The target is a DUF3168 domain-containing protein from Rickettsia: MYHDFIYNLQLSLYKLLINDNEIKTKINKIYFSVVQDAKCPFLLVNILNVNNISTNVQNIMQLEFEICIFTNDKNRNIALSLASKISDKIEHHSFENVAGIKTNKIEFQTSQDLVSTKLVMNYQALLKQKIGV

The starting binder is a nanobody: EVQLVESGGGLVQPGGSLTLSCAASGSTLTNYDLAWYRQAPGKKRELVAEIGLEDRIDYMDSVKGRFTISRDNAKNSVYLQMNSLRAEDTAVYYCAAEDVLSRSPEFAHWGQGTLVTVSS

The two are predicted to dock like this:
């Protein structure tokens, strides 16, 4: 059952990120849904999908999620520093029912006002067999 | 529908101590951020102390070293131990709670408040 797994993954991500002093001092809040009036800098965690990438030999499920960094940093120094720290912590942390996580893509976005920055980090998590059986 | 009830407020002399308690009902607080706020007459409500998951604790600068926030998940409660009280600590103290995964920019659940008066 993926409901309990997704909930526990989100909670584990929250705990991992908020316990790091560098991340904690550089962001106001971490969100798991879009909210109005969120103050930069903040993070948004989106669970995107769960894919069956099984082969003839092996049953493999993959969860894709992203972490969005929103800052008012024109030159992206704050956002890039956060991205590096976040990816390092995620890739080296052992998550329950996850065999491993890798950073798949980092996408840089600039708003039309040229004042705010959105940086999107896409992650792929390989799931251990028989989640929620 | 978390419901919060504060207790332990009262009159105390400068330098004295009080312990505030906040009991929750309607839901367990295991995955909640918990906080104490205070509001003095004519002032805006301000964050005093926050206790989150994994022993994450923050205090406002003026209370560091004097106040201690703690939680007891088995009793579904949060506490504020206030030592070395000063006249400036006089306020109504509020307990607040928010589920960390469904949070908004402001805390979603609030108690009714308990009055702390520090006076000689």

The site combines a helical face of the target (Y7, Q10, L11, Y14, K15, I18, N19, K24) with the strand and loops from I27 to Q36. Numbering runs sequentially along each chain, not by an antibody scheme. All structures and binding effects here are computed and would need confirming by experiment.

Changes are always in the binder, and they carry forward only when a variant beats the current lead.

Q: L101 in CDR3 rests against target Y7, Q10, L11 and F32, while P105 has no lasting contact. Does changing L to N at position 101 and P to T at position 105 lose or gain affinity?

A: It loses predicted affinity, and no reliable pose emerges. Polar asparagine may suit this largely hydrophobic patch poorly, though losing proline could also loosen the loop.

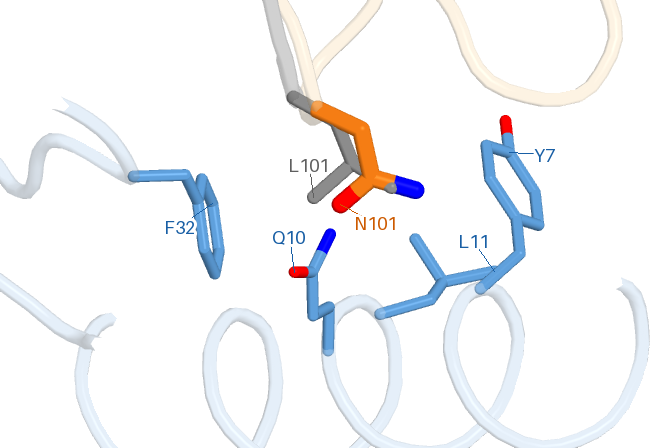
L to N at position 101, with the old side chain gray, the new one orange, and target Y7, Q10, L11 and F32 blue. Each close-up shows one of several predicted models, with close polar atoms joined by dashes; the text goes by what most predictions agree on, which may be fewer bonds.

Q: E54 in CDR2 lies against target K15 and N19, while S102 has no steady partner. Does changing E to F at position 54 and S to L at position 102 reduce affinity?

A: No, predicted affinity increases, and this becomes the current lead. F54 also reaches target I18, plausibly burying hydrophobic surface, while L102 stays unengaged. Binder N31 gains a hydrogen bond to target K15, D33 a salt bridge to target K29, and R56 contact with target K24. Neither change can take sole credit.

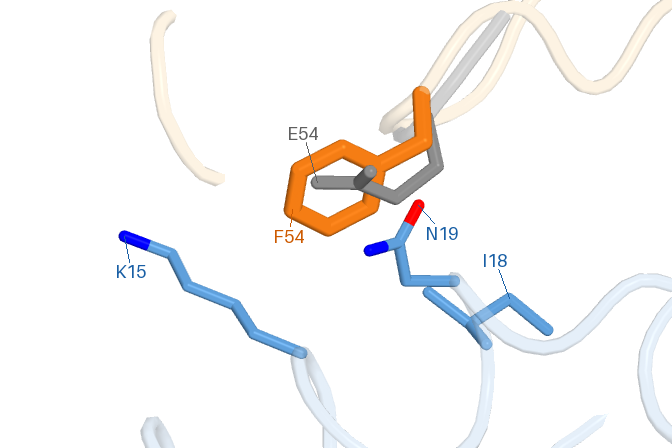
E to F at position 54 near target K15, I18 and N19, with the old binder laid onto the new pose.

Q: L101 covers target Y7, Q10, L11 and F32. R103 hydrogen-bonds to target Y14 and the I30 backbone and lies against K29 and Y31. What follows from L to A at position 101 and R to S at position 103?

A: Enhanced binding is predicted, and both changes join the current lead. A101 gives up target F32, but its backbone bonds to Q10. S103 keeps the I30 bond and pairs backbone to backbone with target F32. Binder D99 and L102 now engage target Y7, although D33 loses its salt bridge. Smaller side chains may let CDR3 settle closer, with less repulsion from target K29.

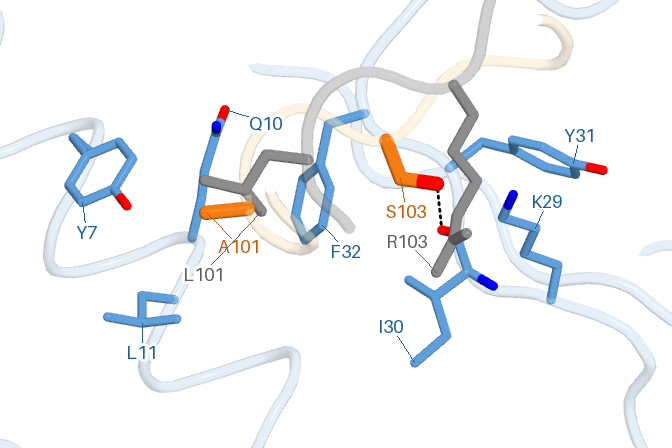
L to A at position 101 and R to S at position 103, with target Y7, Q10, L11 and K29 through F32.

Q: R56 hydrogen-bonds to the target's N28 backbone, and S104 grazes target K29, Y31 and S33. Does R to A at position 56 with S to V at position 104 outperform the current lead?

A: No, it is predicted to underperform. A56 has no stable contact, V104 only brushes target S33, and binder S103 loses its bond to target I30. Alanine is probably too short to reach the target loop.

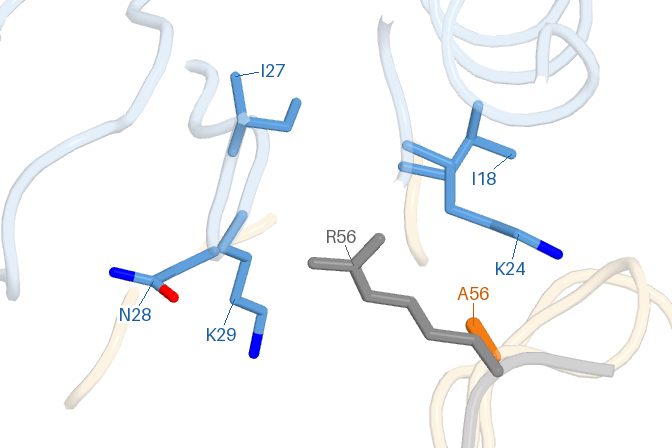
R to A at position 56, with target I18, K24, I27, N28 and K29.

Q: A101 sits against target Y7, Q10 and L11, while S104 skims the strand region. How do A to L at position 101 and S to D at position 104 rate?

A: Very harmful, by prediction, with no dependable pose. Leucine was accommodated earlier, so it may fit poorly only in the remodelled loop, or aspartate may be responsible.

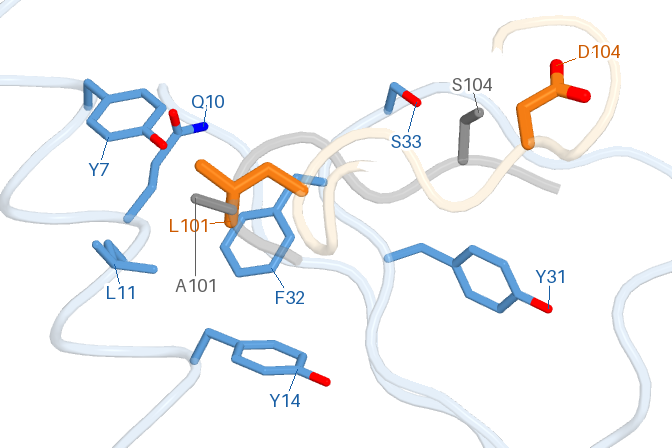
A to L at position 101 and S to D at position 104, with target Y7, Q10, L11, Y14 and Y31 through S33.

Q: L53 leans on target Y14 and K15, and S104 makes only glancing contact. Is affinity lost or gained with L to M at position 53 and S to E at position 104?

A: Predicted affinity is lost. M53 keeps the same partners, and the E104 backbone bonds to target K29. However, binder N31, F54 and S103 lose hydrogen bonds to target K15, K24 and I30 respectively, which may outweigh that gain.

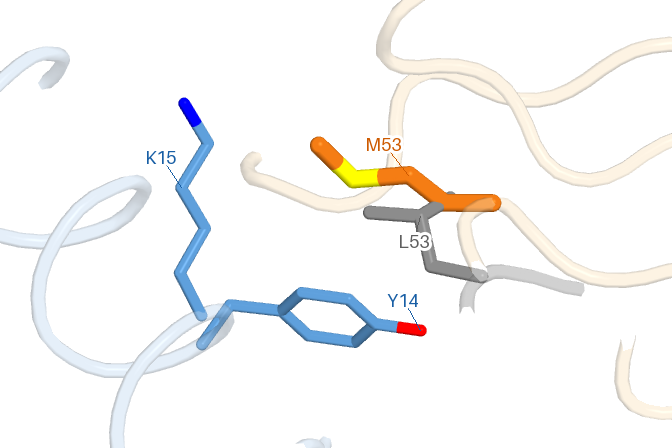
L to M at position 53, with target Y14 and K15.

Q: R56 holds the target's N28 backbone, and A101 meets target Y7, Q10 and L11. Do R to D at position 56 and A to L at position 101 reduce affinity?

A: Yes, computed affinity falls sharply, and the pose is uncertain. A second setback with restored leucine suggests crowding, but aspartate also removes arginine's reach and hydrogen-bond donors.

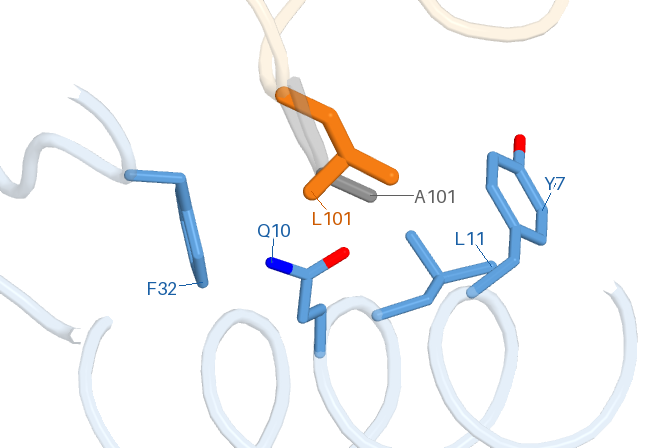
A to L at position 101, with target Y7, Q10, L11 and F32.

Q: N31 in CDR1 touches target L11 and hydrogen-bonds to K15, while S103 bonds to the target backbone at I30 and F32. What is the consequence of N to Y at position 31 and S to M at position 103?

A: Reduced binding is expected. The new tyrosine rests on target L11 and K15, and M103 on target K29 and Y31, keeping the F32 pairing. The K15 and I30 hydrogen bonds disappear, as does binder L53's contact with K15. The added packing apparently does not compensate.

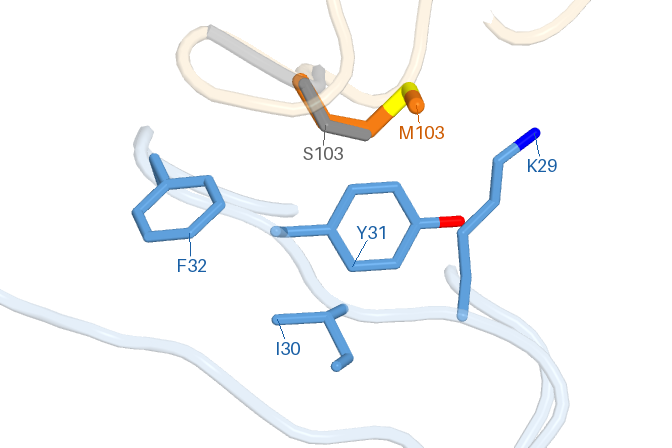
S to M at position 103, with target K29 through F32.

Q: R56 bonds to the target's N28 backbone, and S104 brushes target K29, Y31 and S33. Is it fair to say that R to Y at position 56 with S to R at position 104 beats the current lead?

A: No, modelled binding is weaker. Y56 lies against target K24 without a backbone bond, and R104 merely grazes target Y31 and S33. The missing bond is a plausible cost.

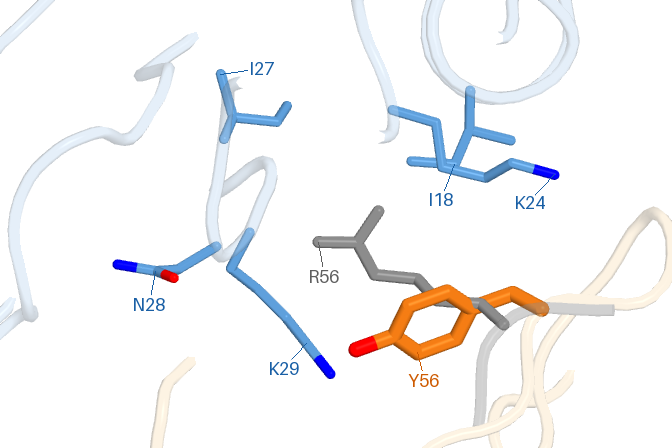
R to Y at position 56, with target I18, K24, I27, N28 and K29.

Q: A101 nestles against target Y7, Q10 and L11, and S103 bonds to target I30 and F32. How would you rate A to S at position 101 with S to Y at position 103?

A: Strongly harmful in the prediction, leaving no trustworthy pose. Serine may be too polar for its patch, or tyrosine too bulky beside the strand.

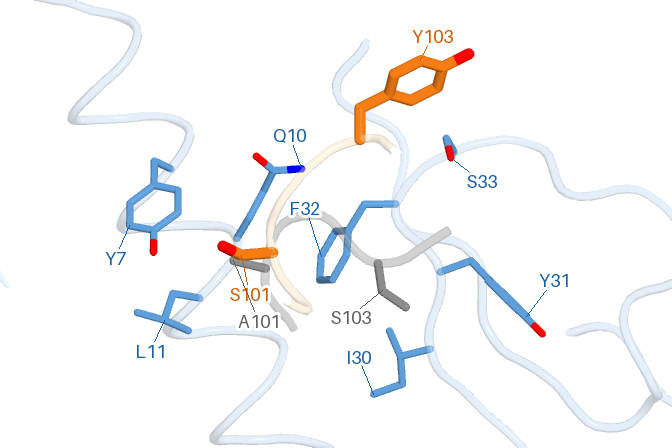
A to S at position 101 and S to Y at position 103, with target Y7, Q10, L11 and I30 through S33.

Q: N31 contacts target L11 and K15, and S103 holds the target backbone at I30 and F32. Do N to M at position 31 and S to W at position 103 lose or gain affinity?

A: They lose a great deal of predicted affinity, and the binder cannot be placed reliably. Methionine cannot replace asparagine's hydrogen bond, and a rigid ring at 103 may obstruct backbone pairing.

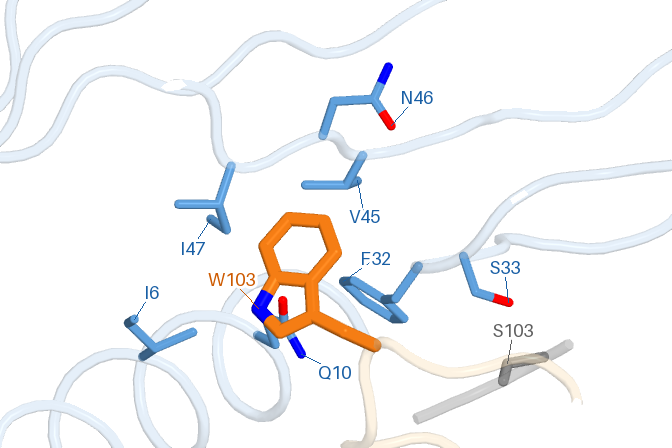
S to W at position 103, laid onto the earlier design's pose, with target I6, Q10, F32, S33 and V45 through I47.

Q: F54 covers target K15, I18 and N19, and its backbone bonds to target K24. V100 rests on target Y14. Do F to P at position 54 and V to L at position 100 reduce affinity?

A: Yes, predicted affinity drops steeply, without a convincing pose. Proline lacks a backbone NH and may break the K24 bond, while leucine may crowd Y14.

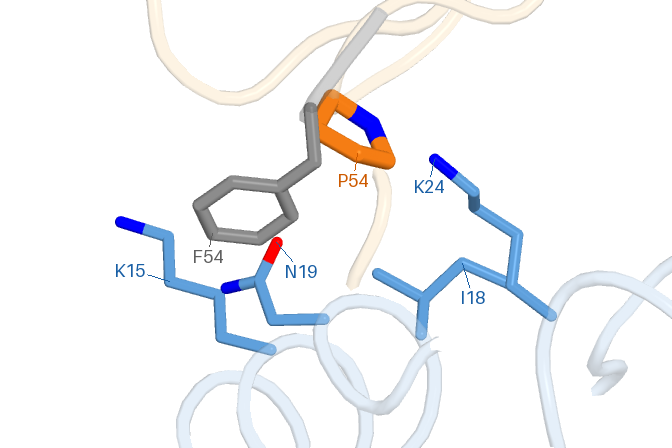
F to P at position 54, with target K15, I18, N19 and K24.

Q: R56 reaches the target's N28 backbone, and V100 meets target Y14. What do R to Q at position 56 and V to Y at position 100 do to binding?

A: Computed binding is greatly reduced, and the pose is unresolved. This again suggests limited room at 100, although the lost charge at 56 could contribute.

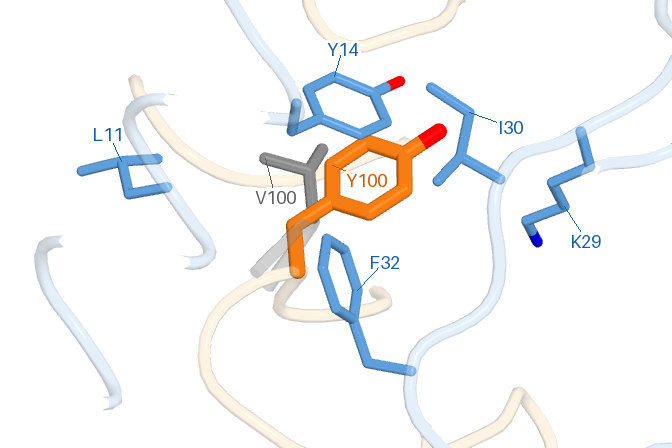
V to Y at position 100, laid onto the earlier design's pose, with target L11, Y14, K29, I30 and F32.

Q: F54 lies across target K15, I18 and N19, and S103 bonds to target I30 and F32. Does F to Q at position 54 with S to M at position 103 outperform the current lead?

A: No, predicted performance is on par, so the lead stays. Q54 retains target N19 and the K24 backbone bond. M103 trades the I30 bond for contact with target K29 and Y31, keeping the F32 pairing. The preserved backbone bonds may matter more than these side chains.

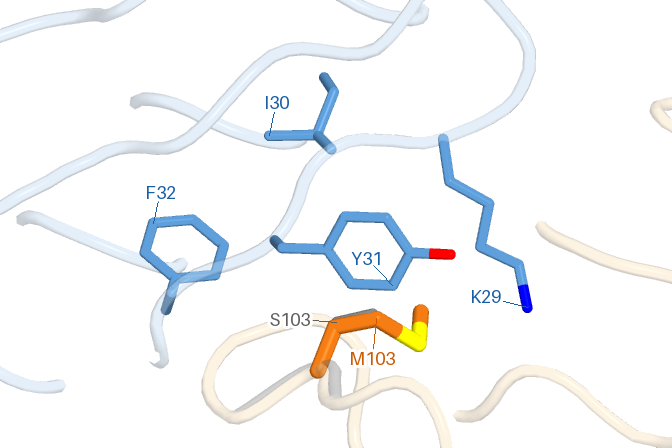
S to M at position 103, beside target K29, I30, Y31 and F32.

Q: F54 touches target K15, I18 and N19 and bonds to K24, while R56 bonds to target N28. How do F to W at position 54 and R to W at position 56 rate?

A: Harmful, as modelled. W54 keeps the packing and W56 leans on target K24, but both hydrogen bonds vanish. Large rings seem a poor substitute for them.

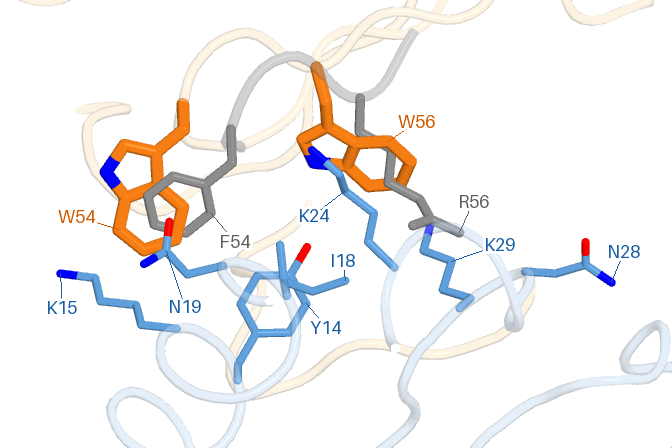
F to W at position 54 and R to W at position 56, with target Y14, K15, I18, N19, K24, N28 and K29.

Q: V100 sits on target Y14, and S104 skims target K29, Y31 and S33. Does affinity fall or rise with V to L at position 100 and S to R at position 104?

A: Predicted affinity falls heavily, with no credible pose. Even a slightly larger residue at 100 may be too much, though arginine near target K29 could add repulsion.

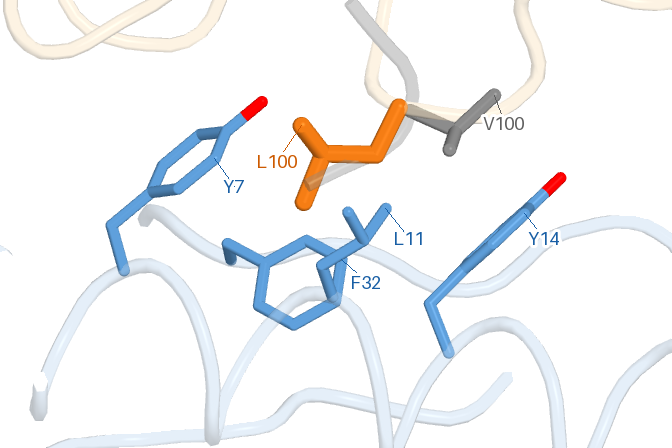
V to L at position 100, with target Y7, L11, Y14 and F32.

Q: F54 engages target K15, I18, N19 and K24, and S103 engages target I30 and F32. Do F to Y at position 54 and S to R at position 103 reduce affinity?

A: No, predicted affinity is about steady, and the current lead remains. All those contacts survive. R103 adds packing against target K29 and Y31, perhaps offset by its positive charge beside that lysine.

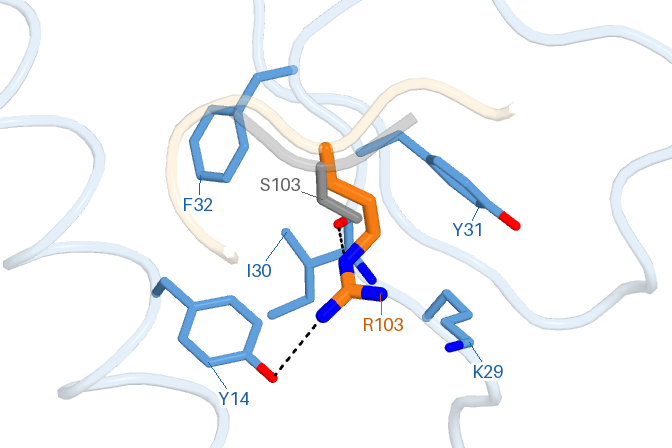
S to R at position 103, with target Y14 and K29 through F32.

Q: F54 spans target K15, I18 and N19 and bonds to K24, while R56 bonds to the target's N28 backbone. What results from F to A at position 54 and R to K at position 56?

A: Enhanced binding is predicted, and both changes are kept. A54 loses only target K15. K56 lies along target I18, K24 and N28 and hydrogen-bonds to the K24 and I27 backbones. Binder D33 regains its salt bridge with target K29. Removing the ring may let lysine settle against the loop's carbonyls, though the two effects are not separated.

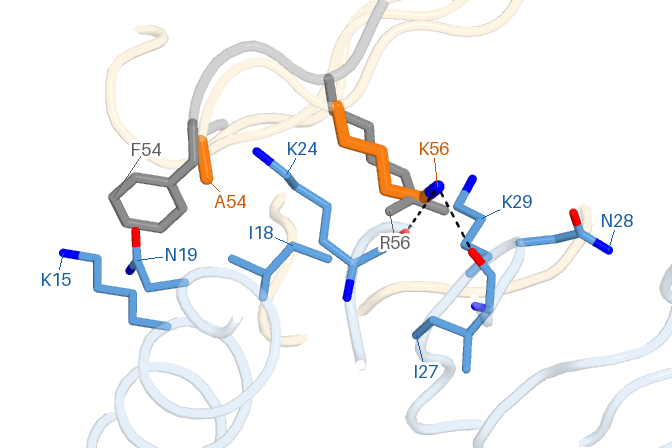
F to A at position 54 and R to K at position 56, with target K15, I18, N19, K24 and I27 through K29.

This variant is the best overall. It carries A54, K56, A101, L102 and S103 and is predicted to bind far better than the start: EVQLVESGGGLVQPGGSLTLSCAASGSTLTNYDLAWYRQAPGKKRELVAEIGLADKIDYMDSVKGRFTISRDNAKNSVYLQMNSLRAEDTAVYYCAAEDVALSSPEFAHWGQGTLVTVSS

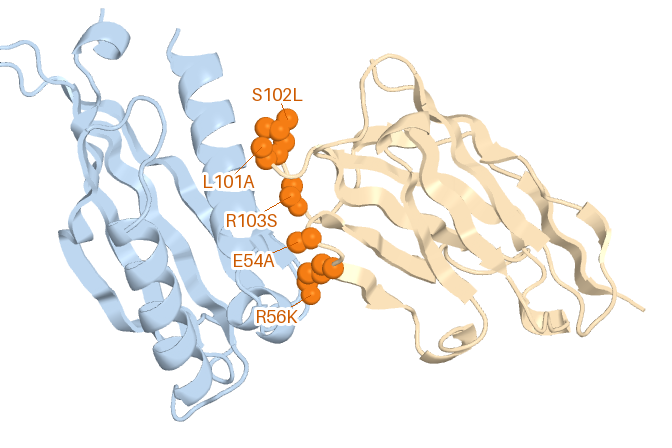
The final complex, with the target pale blue, the binder pale orange and side chains that differ from the start as orange spheres.

Against the target's helical face, the predictions favor compact nonpolar residues: binder V100 on target Y14, and A101 on target Y7, Q10 and L11. Around them, binder D99 and L102 engage target Y7, while binder N31 and L53 cover target L11, Y14 and K15. Along the strand, they favor binder S103 bonding to the target backbone, with methionine or arginine apparently tolerated, and binder P105 resting on target Y31 and V35. Acidic binder D33 and E50 pair with target K29. In CDR2, position 54 accepts varied side chains and does best as alanine alongside a long, positive hydrogen-bond donor, lysine, at 56.

Because the changes come in pairs, the cautions are inferences. The predictions disfavor enlarging binder position 100, polar residues at 101 or leucine there alongside S103, aromatic rings at 103 or 56, short residues at 56, proline at 54, and giving up N31's hydrogen bond. Every variant replacing binder S104 also fares worse, so even that lightly engaged serine is best kept.